Design review of an antibody Fv against FeoA

A histidine on a beta strand, with acidic side chains and more histidines nearby, marks this site on the bacterial iron transport protein FeoA. Every structure and outcome here, and so every statement about binding, comes from computational prediction rather than measurement.

Target sequence: MLNDVKCGQRARIHCHHATGAMRRRLLDLGFVPHAEVDVIRRAPFGDPIQCRVANCCVTLSSSEAKLIEVDQEA

Starting Fv: VH: QVQLQQSGDDLVKPGASVKLSCKASGYTFTNHGIDWIKQRPGQGLEWIGRINPSSGDPYYNEIFKGKATLTVDISSSTAYIQLSSLSSEDSAVYFCARSSYRYLGLAYWGQGTSVTVSS VL: DIQMTQSPASLSASVGETVTITCRTSGDEYALMAWYQQKQGKSPQLLVYNAKNLVDGVPSRFSGSGSVTQYTLKISSLQPEDFGNYYCQHEGQPLWTFGGGTKVEIK

Predicted starting complex, target first:
Amino acid sequence: MLNDVKCGQRARIHCHHATGAMRRRLLDLGFVPHAEVDVIRRAPFGDPIQCRVANCCVTLSSSEAKLIEVDQEA
Amino acid sequence: QVQLQQSGDDLVKPGASVKLSCKASGYTFTNHGIDWIKQRPGQGLEWIGRINPSSGDPYYNEIFKGKATLTVDISSSTAYIQLSSLSSEDSAVYFCARSSYRYLGLAYWGQGTSVTVSS
Amino acid sequence: DIQMTQSPASLSASVGETVTITCRTSGDEYALMAWYQQKQGKSPQLLVYNAKNLVDGVPSRFSGSGSVTQYTLKISSLQPEDFGNYYCQHEGQPLWTFGGGTKVEIK
């Protein structure tokens, strides 16, 4: 899940487990299938998470990032 | 490089259970989910479900809930499917597959395991 | 749930002909489509991802197109090795649904 990606690491969106308005919002923000996402920083308690996607910085909650399944390269 | 090596074919009796394995090698097992696909003789592909090895969370096609159970063993880099209450309709080839970081789609497939349920 | 309708179910064509396979889906504008080839007795192989991109090593006579609700796989100048079954698959959803398949036979 995107929530498990460490700061400074990159992942690629595989699929969404979110439904309804949350799914639509995440897709509209640029978290589309196959998009690359960089995790830039995390707040001290791991929430929120700052990402770069589609050349934009986007902040996600931990609950949102747990619903985004990703692939990583070693 | 990346390999998904599946267990050998099985001949089983109706009402029994069977557990099939898919051993992954050539990559970090927790970096990708494993999909399971059923193909009956002369039929198309049916998606059974997916398991994420890092969380252990399975996701099922509704028609396979209660029939299939997906698990992983991270220490052996192996995914499993258990099929319960076998009937003739469960006679099929079962594939495991993994997506590719580069392509998204299911780029890596096991060789398949044939399960035959004798009546 | 995603609904997938693949057509035709089978076709016969001569070597050198152009064939087209169609997949209709109930997905939205974020739907992506993959195409697979399966030869008899073998595992499926990914041909096309993201609707139109060829996997490395796939011959250029294969092409994918379409968007949103309708997608096509075109095989130009059909070769003897193109026999087999072809499947579309919806990408990026947790419930990955395959199309019903298209059997391609040489006549």
């Amino acid at each position: 899940m995107l929530n498990d990606v460490k700061c400074g690491q990159r992942a690629r969106i595989h699929c969404h487990h979110a439904t309804g308005a949350m799914r639509r919002r995440l897709l509209d923000l640029g978290f589309v299938p196959h998009a690359e996402v960089d995790v830039i920083r995390r707040a001290p308690f791991g929430d929120p998470i700052q990402c770069r996607v589609a050349n934009c910085c986007v902040t996600l909650s931990s609950s949102e990032a747990k619903l985004i399944e990703v692939d990583q390269e070693a | 490089q990346v390999q998904l090596q599946q267990s050998g074919d099985d001949l089983v009796k109706p009402g029994a259970s069977v557990k099939l394995s898919c051993k992954a090698s050539g990559y970090t097992f927790t970096n990708h989910g494993i999909d399971w696909i059923k193909q009956r003789p002369g039929q198309g592909l049916e998606w059974i479900g997916r398991i994420n090895p890092s969380s252990g969370d399975p996701y099922y096609n509704e028609i396979f809930k209660g029939k299939a159970t997906l698990t992983v063993d991270i220490s052996s880099s192996t995914a499993y499917i258990q099929l319960s209450s076998l009937s003739s309709e469960d006679s099929a080839v079962y594939f495991c597959a993994r997506s590719s970081y580069r392509y998204l789609g299911l780029a890596y497939w096991g060789q398949g395991t044939s399960v035959t349920v004798s009546s | 749930d995603i609904q997938m309708t693949q057509s035709p179910a089978s076709l016969s064509a001569s070597v050198g002909e152009t064939v087209t396979i169609t997949c209709r889906t109930s997905g939205d504008e974020y739907a992506l489509m993959a195409w697979y080839q399966q030869k008899q007795g073998k595992s499926p192989q990914l041909l096309v991802y993201n609707a139109k991109n060829l996997v490395d090593g796939v011959p250029s006579r294969f092409s994918g197109s379409g968007s949103v609700t309708q997608y096509t796989l075109k095989i130009s100048s059909l070769q003897p090795e193109d026999f087999g079954n072809y499947y579309c698959q919806h990408e990026g959803q947790p419930l990955w649904t395959f199309g019903g398949g298209t059997k391609v036979e040489i006549k």

Heavy and light chain residues carry the prefixes H: and L:, and target residues have none. Numbering runs sequentially along each chain and follows no antibody scheme. In the starting model, that histidine, H14, met both chains. The heavy chain covered R12, E69, D71 and Q72, while CDR-L1 reached R23, L27, V32 and P33. Each variant was made from the current lead and compared with it.

The first variant, R to G at position H:102 in CDR-H3, ranked far lower than the starting design. The arginine had hydrogen bonded to H34 through its backbone, which glycine could also do, yet no reliable complex was predicted. The contacts do not explain this, though glycine may have loosened the loop.

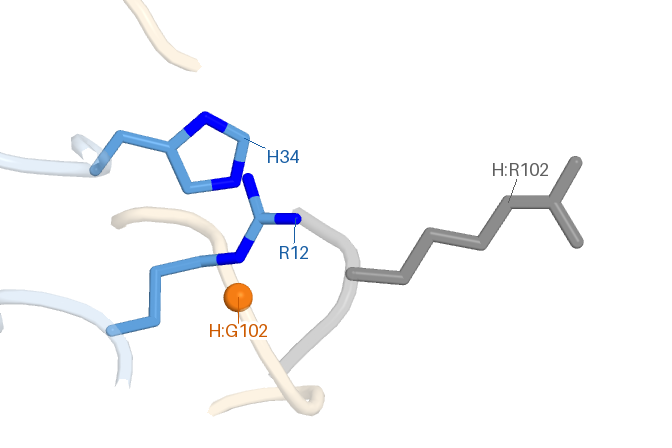
R to G at H:102 near R12 and H34, overlaid on the earlier pose, with the old side chain gray, the new one orange and target residues blue. These views use one predicted model apiece and draw its polar contacts as dashes; some don't hold up in repeat predictions, and the text doesn't count them.

R to Y at position H:102, with D to L at position L:28 in CDR-L1, was also far inferior by the score. No dependable binding mode emerged. Leucine could not keep the aspartate's salt bridge to R23, but replacing H:R102 may have been enough by itself.

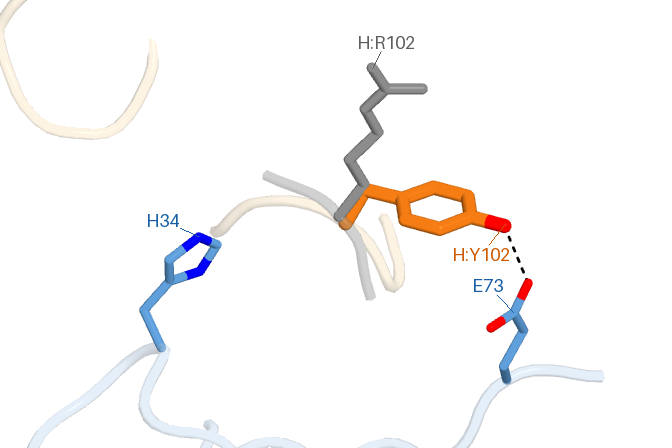
R to Y at H:102, with H34 and E73.

H to N at position H:32 in CDR-H1, with L to I at position H:104 in CDR-H3, ranked higher and became the current lead. The smaller asparagine kept the histidine's hydrogen bonds to D71 and the Q72 backbone. Isoleucine lay against H14 and H34 as leucine had, and added contact with R12 and D71 and a backbone hydrogen bond to H14. Either edit could have supplied the gain.

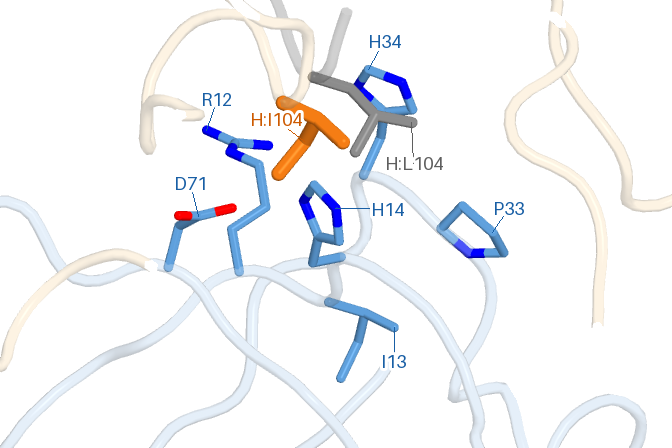
L to I at H:104, among R12, H14, H34 and D71.

The predicted effect of Y to S at position H:101 in CDR-H3, with W to L at position L:96 in CDR-L3, was strongly negative. The tyrosine had spread across R10 to R12 and D71 to E73 and hydrogen bonded to E36, while the tryptophan had covered H14 and C15. With both rings gone, the Fv had no convincing placement, plausibly because so much contact surface was lost.

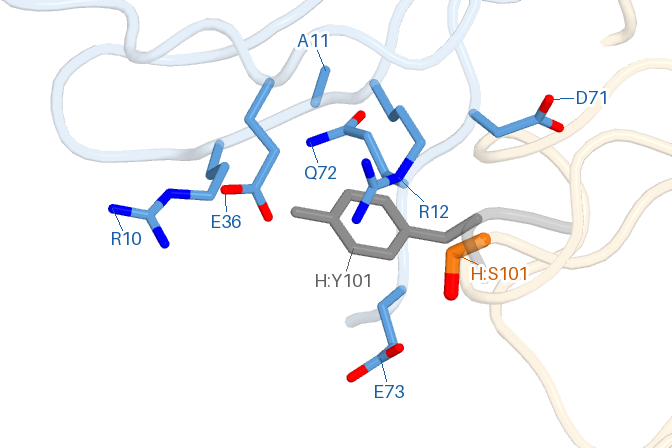
Y to S at H:101, overlaid on the earlier pose, with R10, R12, E36 and Q72.

A CDR-H2 variant combining R to K at position H:50, S to T at position H:55 and Y to I at position H:59 ranked far lower. The arginine had engaged H14 and formed a salt bridge with E69, the serine had grazed M1 and D4, and the tyrosine had rested against M1 and H17. Lysine keeps the charge but not arginine's flat, branched hydrogen bonding group. The complex was too uncertain to assign blame.

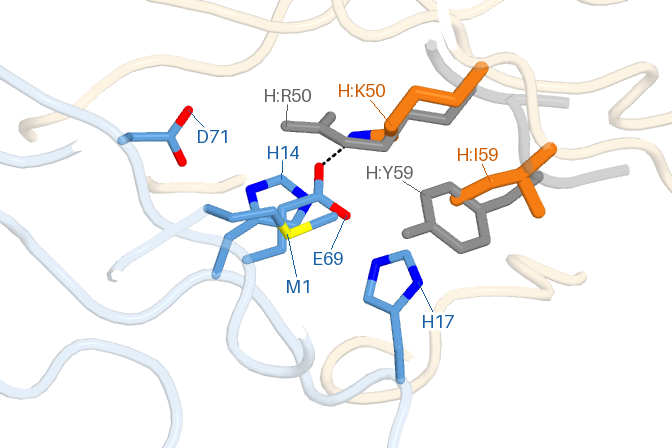
R to K at H:50 and Y to I at H:59, with M1, H14, H17 and E69.

W to R at position L:96 was expected to enhance affinity, and this variant became the current lead. Tryptophan's packing against H14 and C15 gave way to a hydrogen bond to H14. L:P94 settled against C15 and H16, while CDR-H2 lost some contact with M1 and D4. A long, positive hydrogen bond donor probably suits this spot, with acidic E69 nearby.

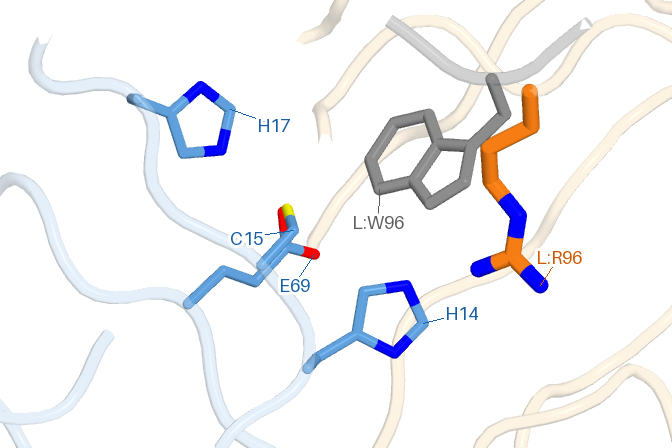
W to R at L:96, with H14, C15, H17 and E69.

N to H at position H:31, S to T at position H:100 and I to L at position H:104 together left the ranking about level, and were not kept. In CDR-H1, histidine preserved the contacts with Q72 and added a hydrogen bond to the E73 backbone. In CDR-H3, threonine only brushed D71, like serine, and leucine lost touch with R12 and D71. Gains and losses may have cancelled.

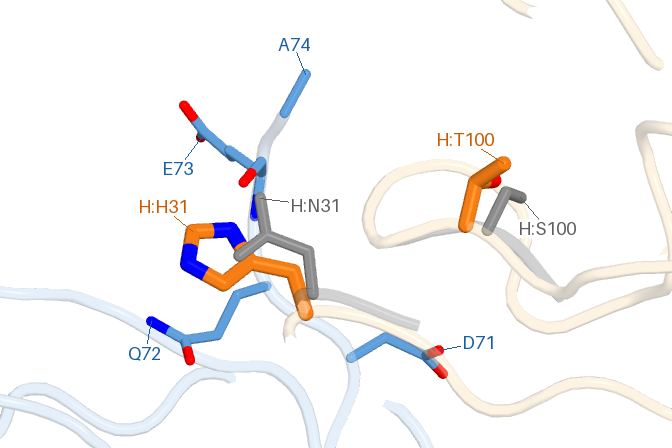
N to H at H:31 and S to T at H:100, with D71, Q72, E73 and A74.

G to I at position L:92 in CDR-L3 was expected to hurt. Glycine had lain at the fringe of H14 to H16 and P33, whereas isoleucine made no consistent contact, and L:P94 came away from C15. A branched side chain may have disturbed a loop shape that glycine allowed.

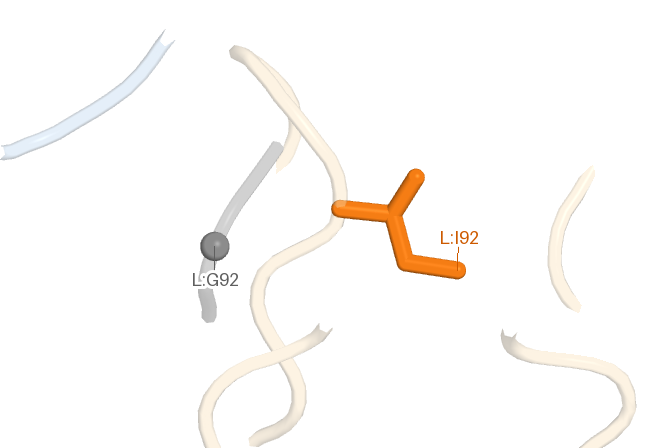
G to I at L:92, with the old binder overlaid on the new pose and no target residue near enough to draw.

N to Y at position H:52 in CDR-H2, with I to L at position H:104, ranked lower. Tyrosine turned a marginal contact into packing against M1 and E69 and a hydrogen bond to E69, and leucine touched the same residues as isoleucine. However, H:N31 lost its backbone hydrogen bond with Q72 and H:R50 its packing against H14. The larger ring may have shifted the heavy chain.

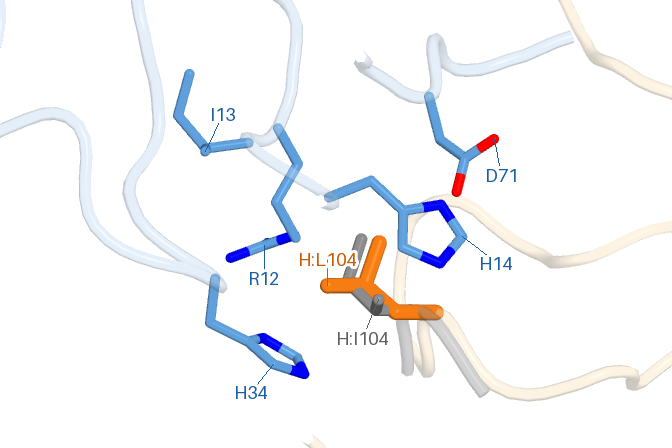
I to L at H:104, with R12, I13, H14, H34 and D71.

Combining N to H at position H:31, S to A at position H:54 and I to L at position H:104 had a positive predicted effect and gave a new current lead. Histidine again reached the E73 backbone, and leucine kept isoleucine's contacts and added a backbone hydrogen bond to H14. In CDR-H2, alanine rested against D4, where serine had hydrogen bonded, and H:N52 took up a hydrogen bond to D4. H:R50 gained a salt bridge with D71. The level variant had shared the edits at H:31 and H:104, which points toward the alanine, but it had also carried H:T100, so the credit is uncertain.

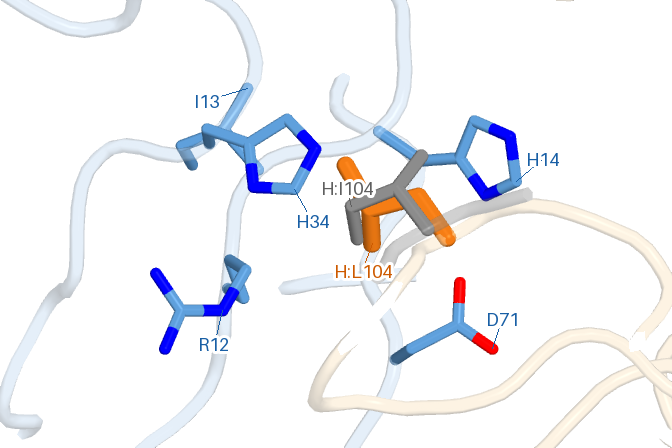
I to L at H:104, beside R12, H14, H34 and D71.

N to R at position H:52 was inferior by the score. Arginine gave up the hydrogen bond to D4 for salt bridges with E69 and D71 and a hydrogen bond to the V70 backbone. Meanwhile H:N32 lost its hydrogen bond to D71, and H:R50 its packing against E69. As with tyrosine, a large residue here seemed to gain contacts at its neighbours' expense.

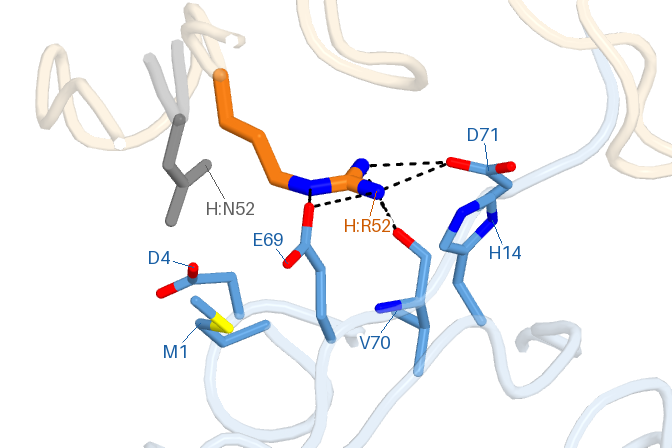
N to R at H:52, with D4, E69, V70 and D71.

R to T at position L:96 was expected to reduce affinity greatly. In the current lead, the arginine had hydrogen bonded to H14, lain against it and formed a salt bridge with E69. Threonine, short and neutral, held no lasting contact, and H:R50 lost its bridge to D71. Reach and charge probably both mattered.

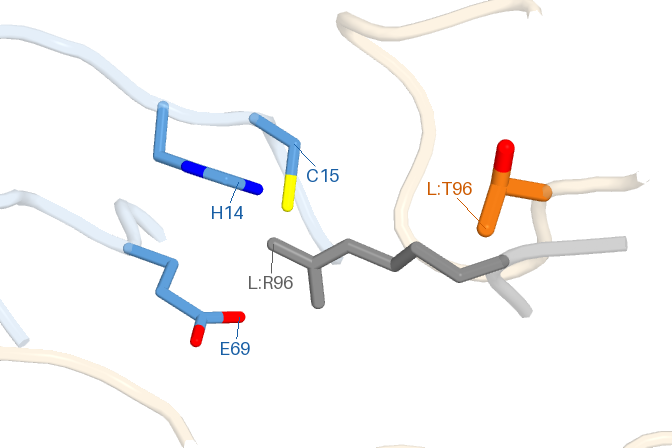
R to T at L:96, with H14, C15 and E69.

A variant with R to W at position H:50, L to V at position H:104 and Y to G at position L:49 ranked far lower. Tryptophan touched M1, H17 and E69 and hydrogen bonded to E69, but could not replace the salt bridges to E69 and D71. The shorter valine lost D71 and the backbone hydrogen bond to H14, and glycine removed a framework ring from H34. Any of these losses could have contributed.

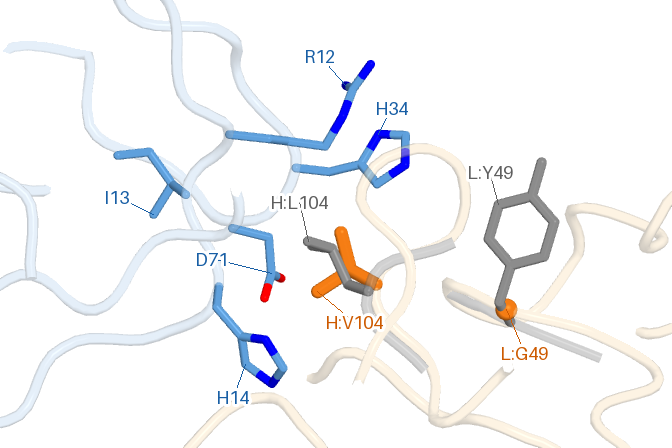
L to V at H:104 and Y to G at L:49, with R12, H14, H34 and D71.

The predicted effect of T to N at position H:28 in CDR-H1, with L to R at position H:104, was negative. Threonine had only skimmed A74, and asparagine made no regular contact. Arginine hydrogen bonded with H14 but left R12 and D71, lying against P33 and H34 instead. A long, charged side chain may fit poorly beside R12, though the edits were not separated.

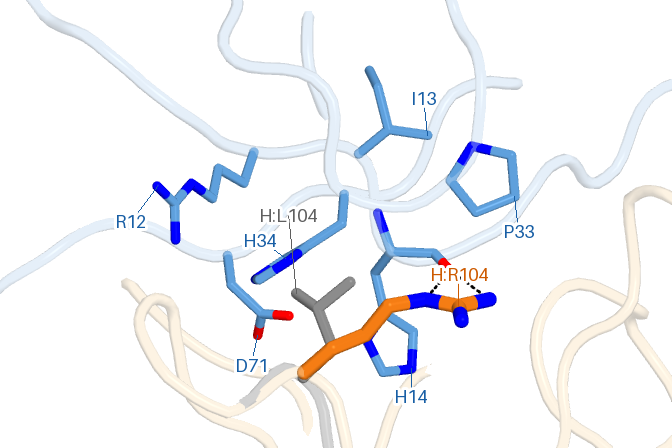
L to R at H:104, with R12, H14, P33, H34 and D71.

A to Y at position H:54, Y to K at position H:101 and Y to M at position L:30 were together expected to hurt badly. The new tyrosine touched D4, as alanine had. Lysine kept the backbone hydrogen bond to R12 but lost R10 and E36. In CDR-L1, methionine retained P33 but let go of the hydrophobic L27 and V32. Flexible chains probably covered these surfaces less well than rings.

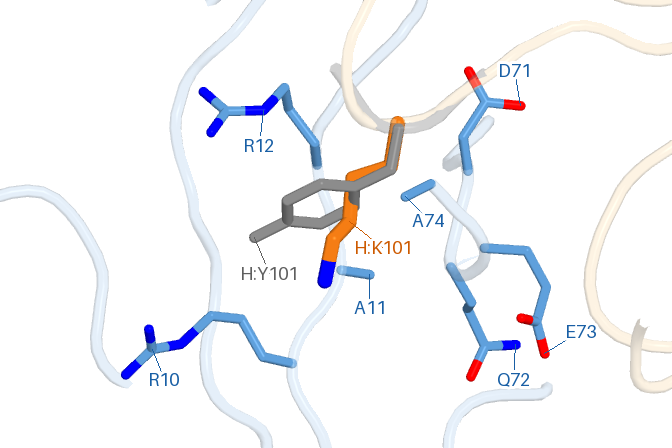
Y to K at H:101, with R10, R12, D71, Q72 and E73.

Y to Q at position H:101, Y to I at position L:49 and R to M at position L:96 gave a variant far inferior by the score. It lacked the ring spanning R10 to R12, the ring against H34 and the charge facing E69, and no trustworthy complex was predicted. The separate costs are unknown.

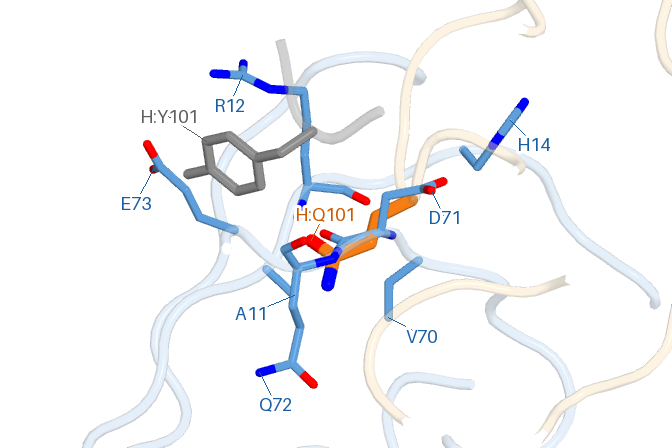
Y to Q at H:101, overlaid on the earlier pose, with R12, D71, Q72 and E73.

N to V at position L:50, P to N at position L:94 and R to Q at position L:96 ranked lower as a set. In CDR-L2, valine kept the contact with H34. In CDR-L3, asparagine traded proline's packing against C15 and H16 for a backbone hydrogen bond with H16. Glutamine only grazed H14 and C15, and the lost salt bridge to E69 is a likely cost, given the threonine result.

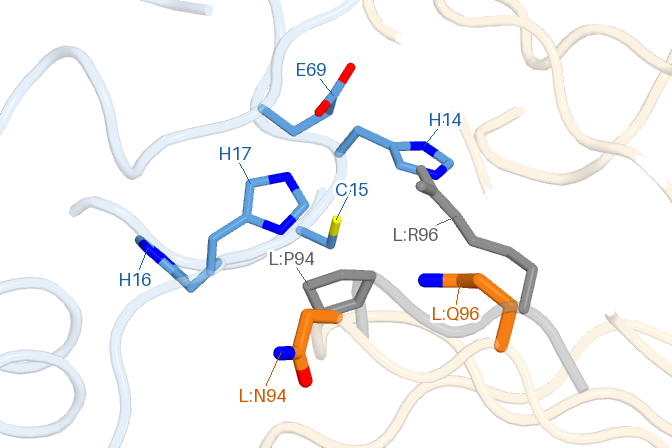
P to N at L:94 and R to Q at L:96, with H14, C15, H16 and E69.

E to D at position L:91 in CDR-L3 had no clear predicted effect and was not kept. Aspartate preserved the hydrogen bond to H14 and added packing and a backbone hydrogen bond there. Either acid appeared able to serve this histidine.

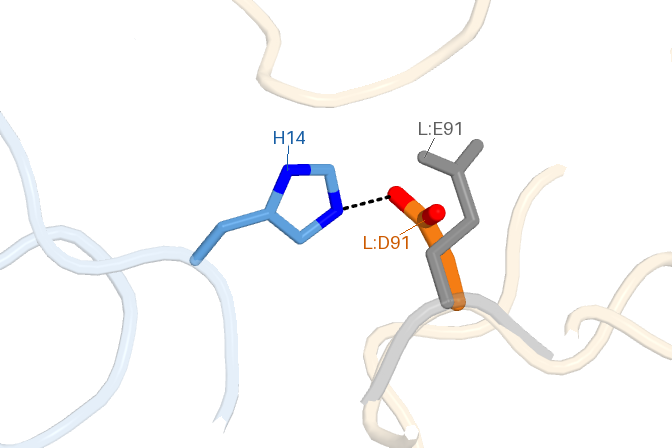
E to D at L:91, with H14.

The best design overall was the lead that introduced H:A54. It ranked far higher than the start and had a confidently predicted interface. It carried H:H31, H:N32, H:A54 and L:R96, with H:104 back at its original leucine.

Final Fv: VH: QVQLQQSGDDLVKPGASVKLSCKASGYTFTHNGIDWIKQRPGQGLEWIGRINPASGDPYYNEIFKGKATLTVDISSSTAYIQLSSLSSEDSAVYFCARSSYRYLGLAYWGQGTSVTVSS VL: DIQMTQSPASLSASVGETVTITCRTSGDEYALMAWYQQKQGKSPQLLVYNAKNLVDGVPSRFSGSGSVTQYTLKISSLQPEDFGNYYCQHEGQPLRTFGGGTKVEIK

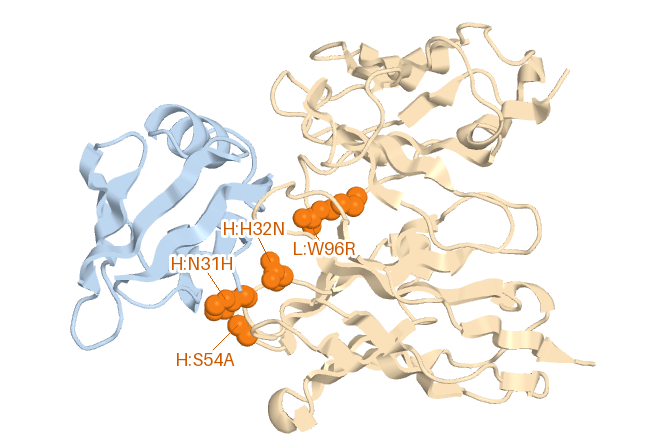
The final complex, with the target pale blue, the binder pale orange and side chains changed from the start as orange spheres.

The predictions favor surrounding H14 with polar partners, an arginine at L:96 and either acid at L:91, and with leucine or isoleucine at H:104. Arginine at L:96 has the clearest support from single edits. Together with H:R50 it offers positive charge to E69, while H:R50, H:N32 and H:S99 engage D71, and H:H31 follows the backbone of Q72 and E73. The models also favor tyrosines at H:101 across R10 to R12 and E36, at L:30 against L27, V32 and P33, and at L:49 against H34, and an acid at L:28 facing R23, although these were only replaced alongside other edits. Small residues at H:52 and H:54 appear to suit D4. The predictions argue against replacing H:R102, putting bulk at H:52 or L:92, or placing a shorter, neutral side chain at L:96, and against counting a new contact as a gain when it costs the neighbours theirs.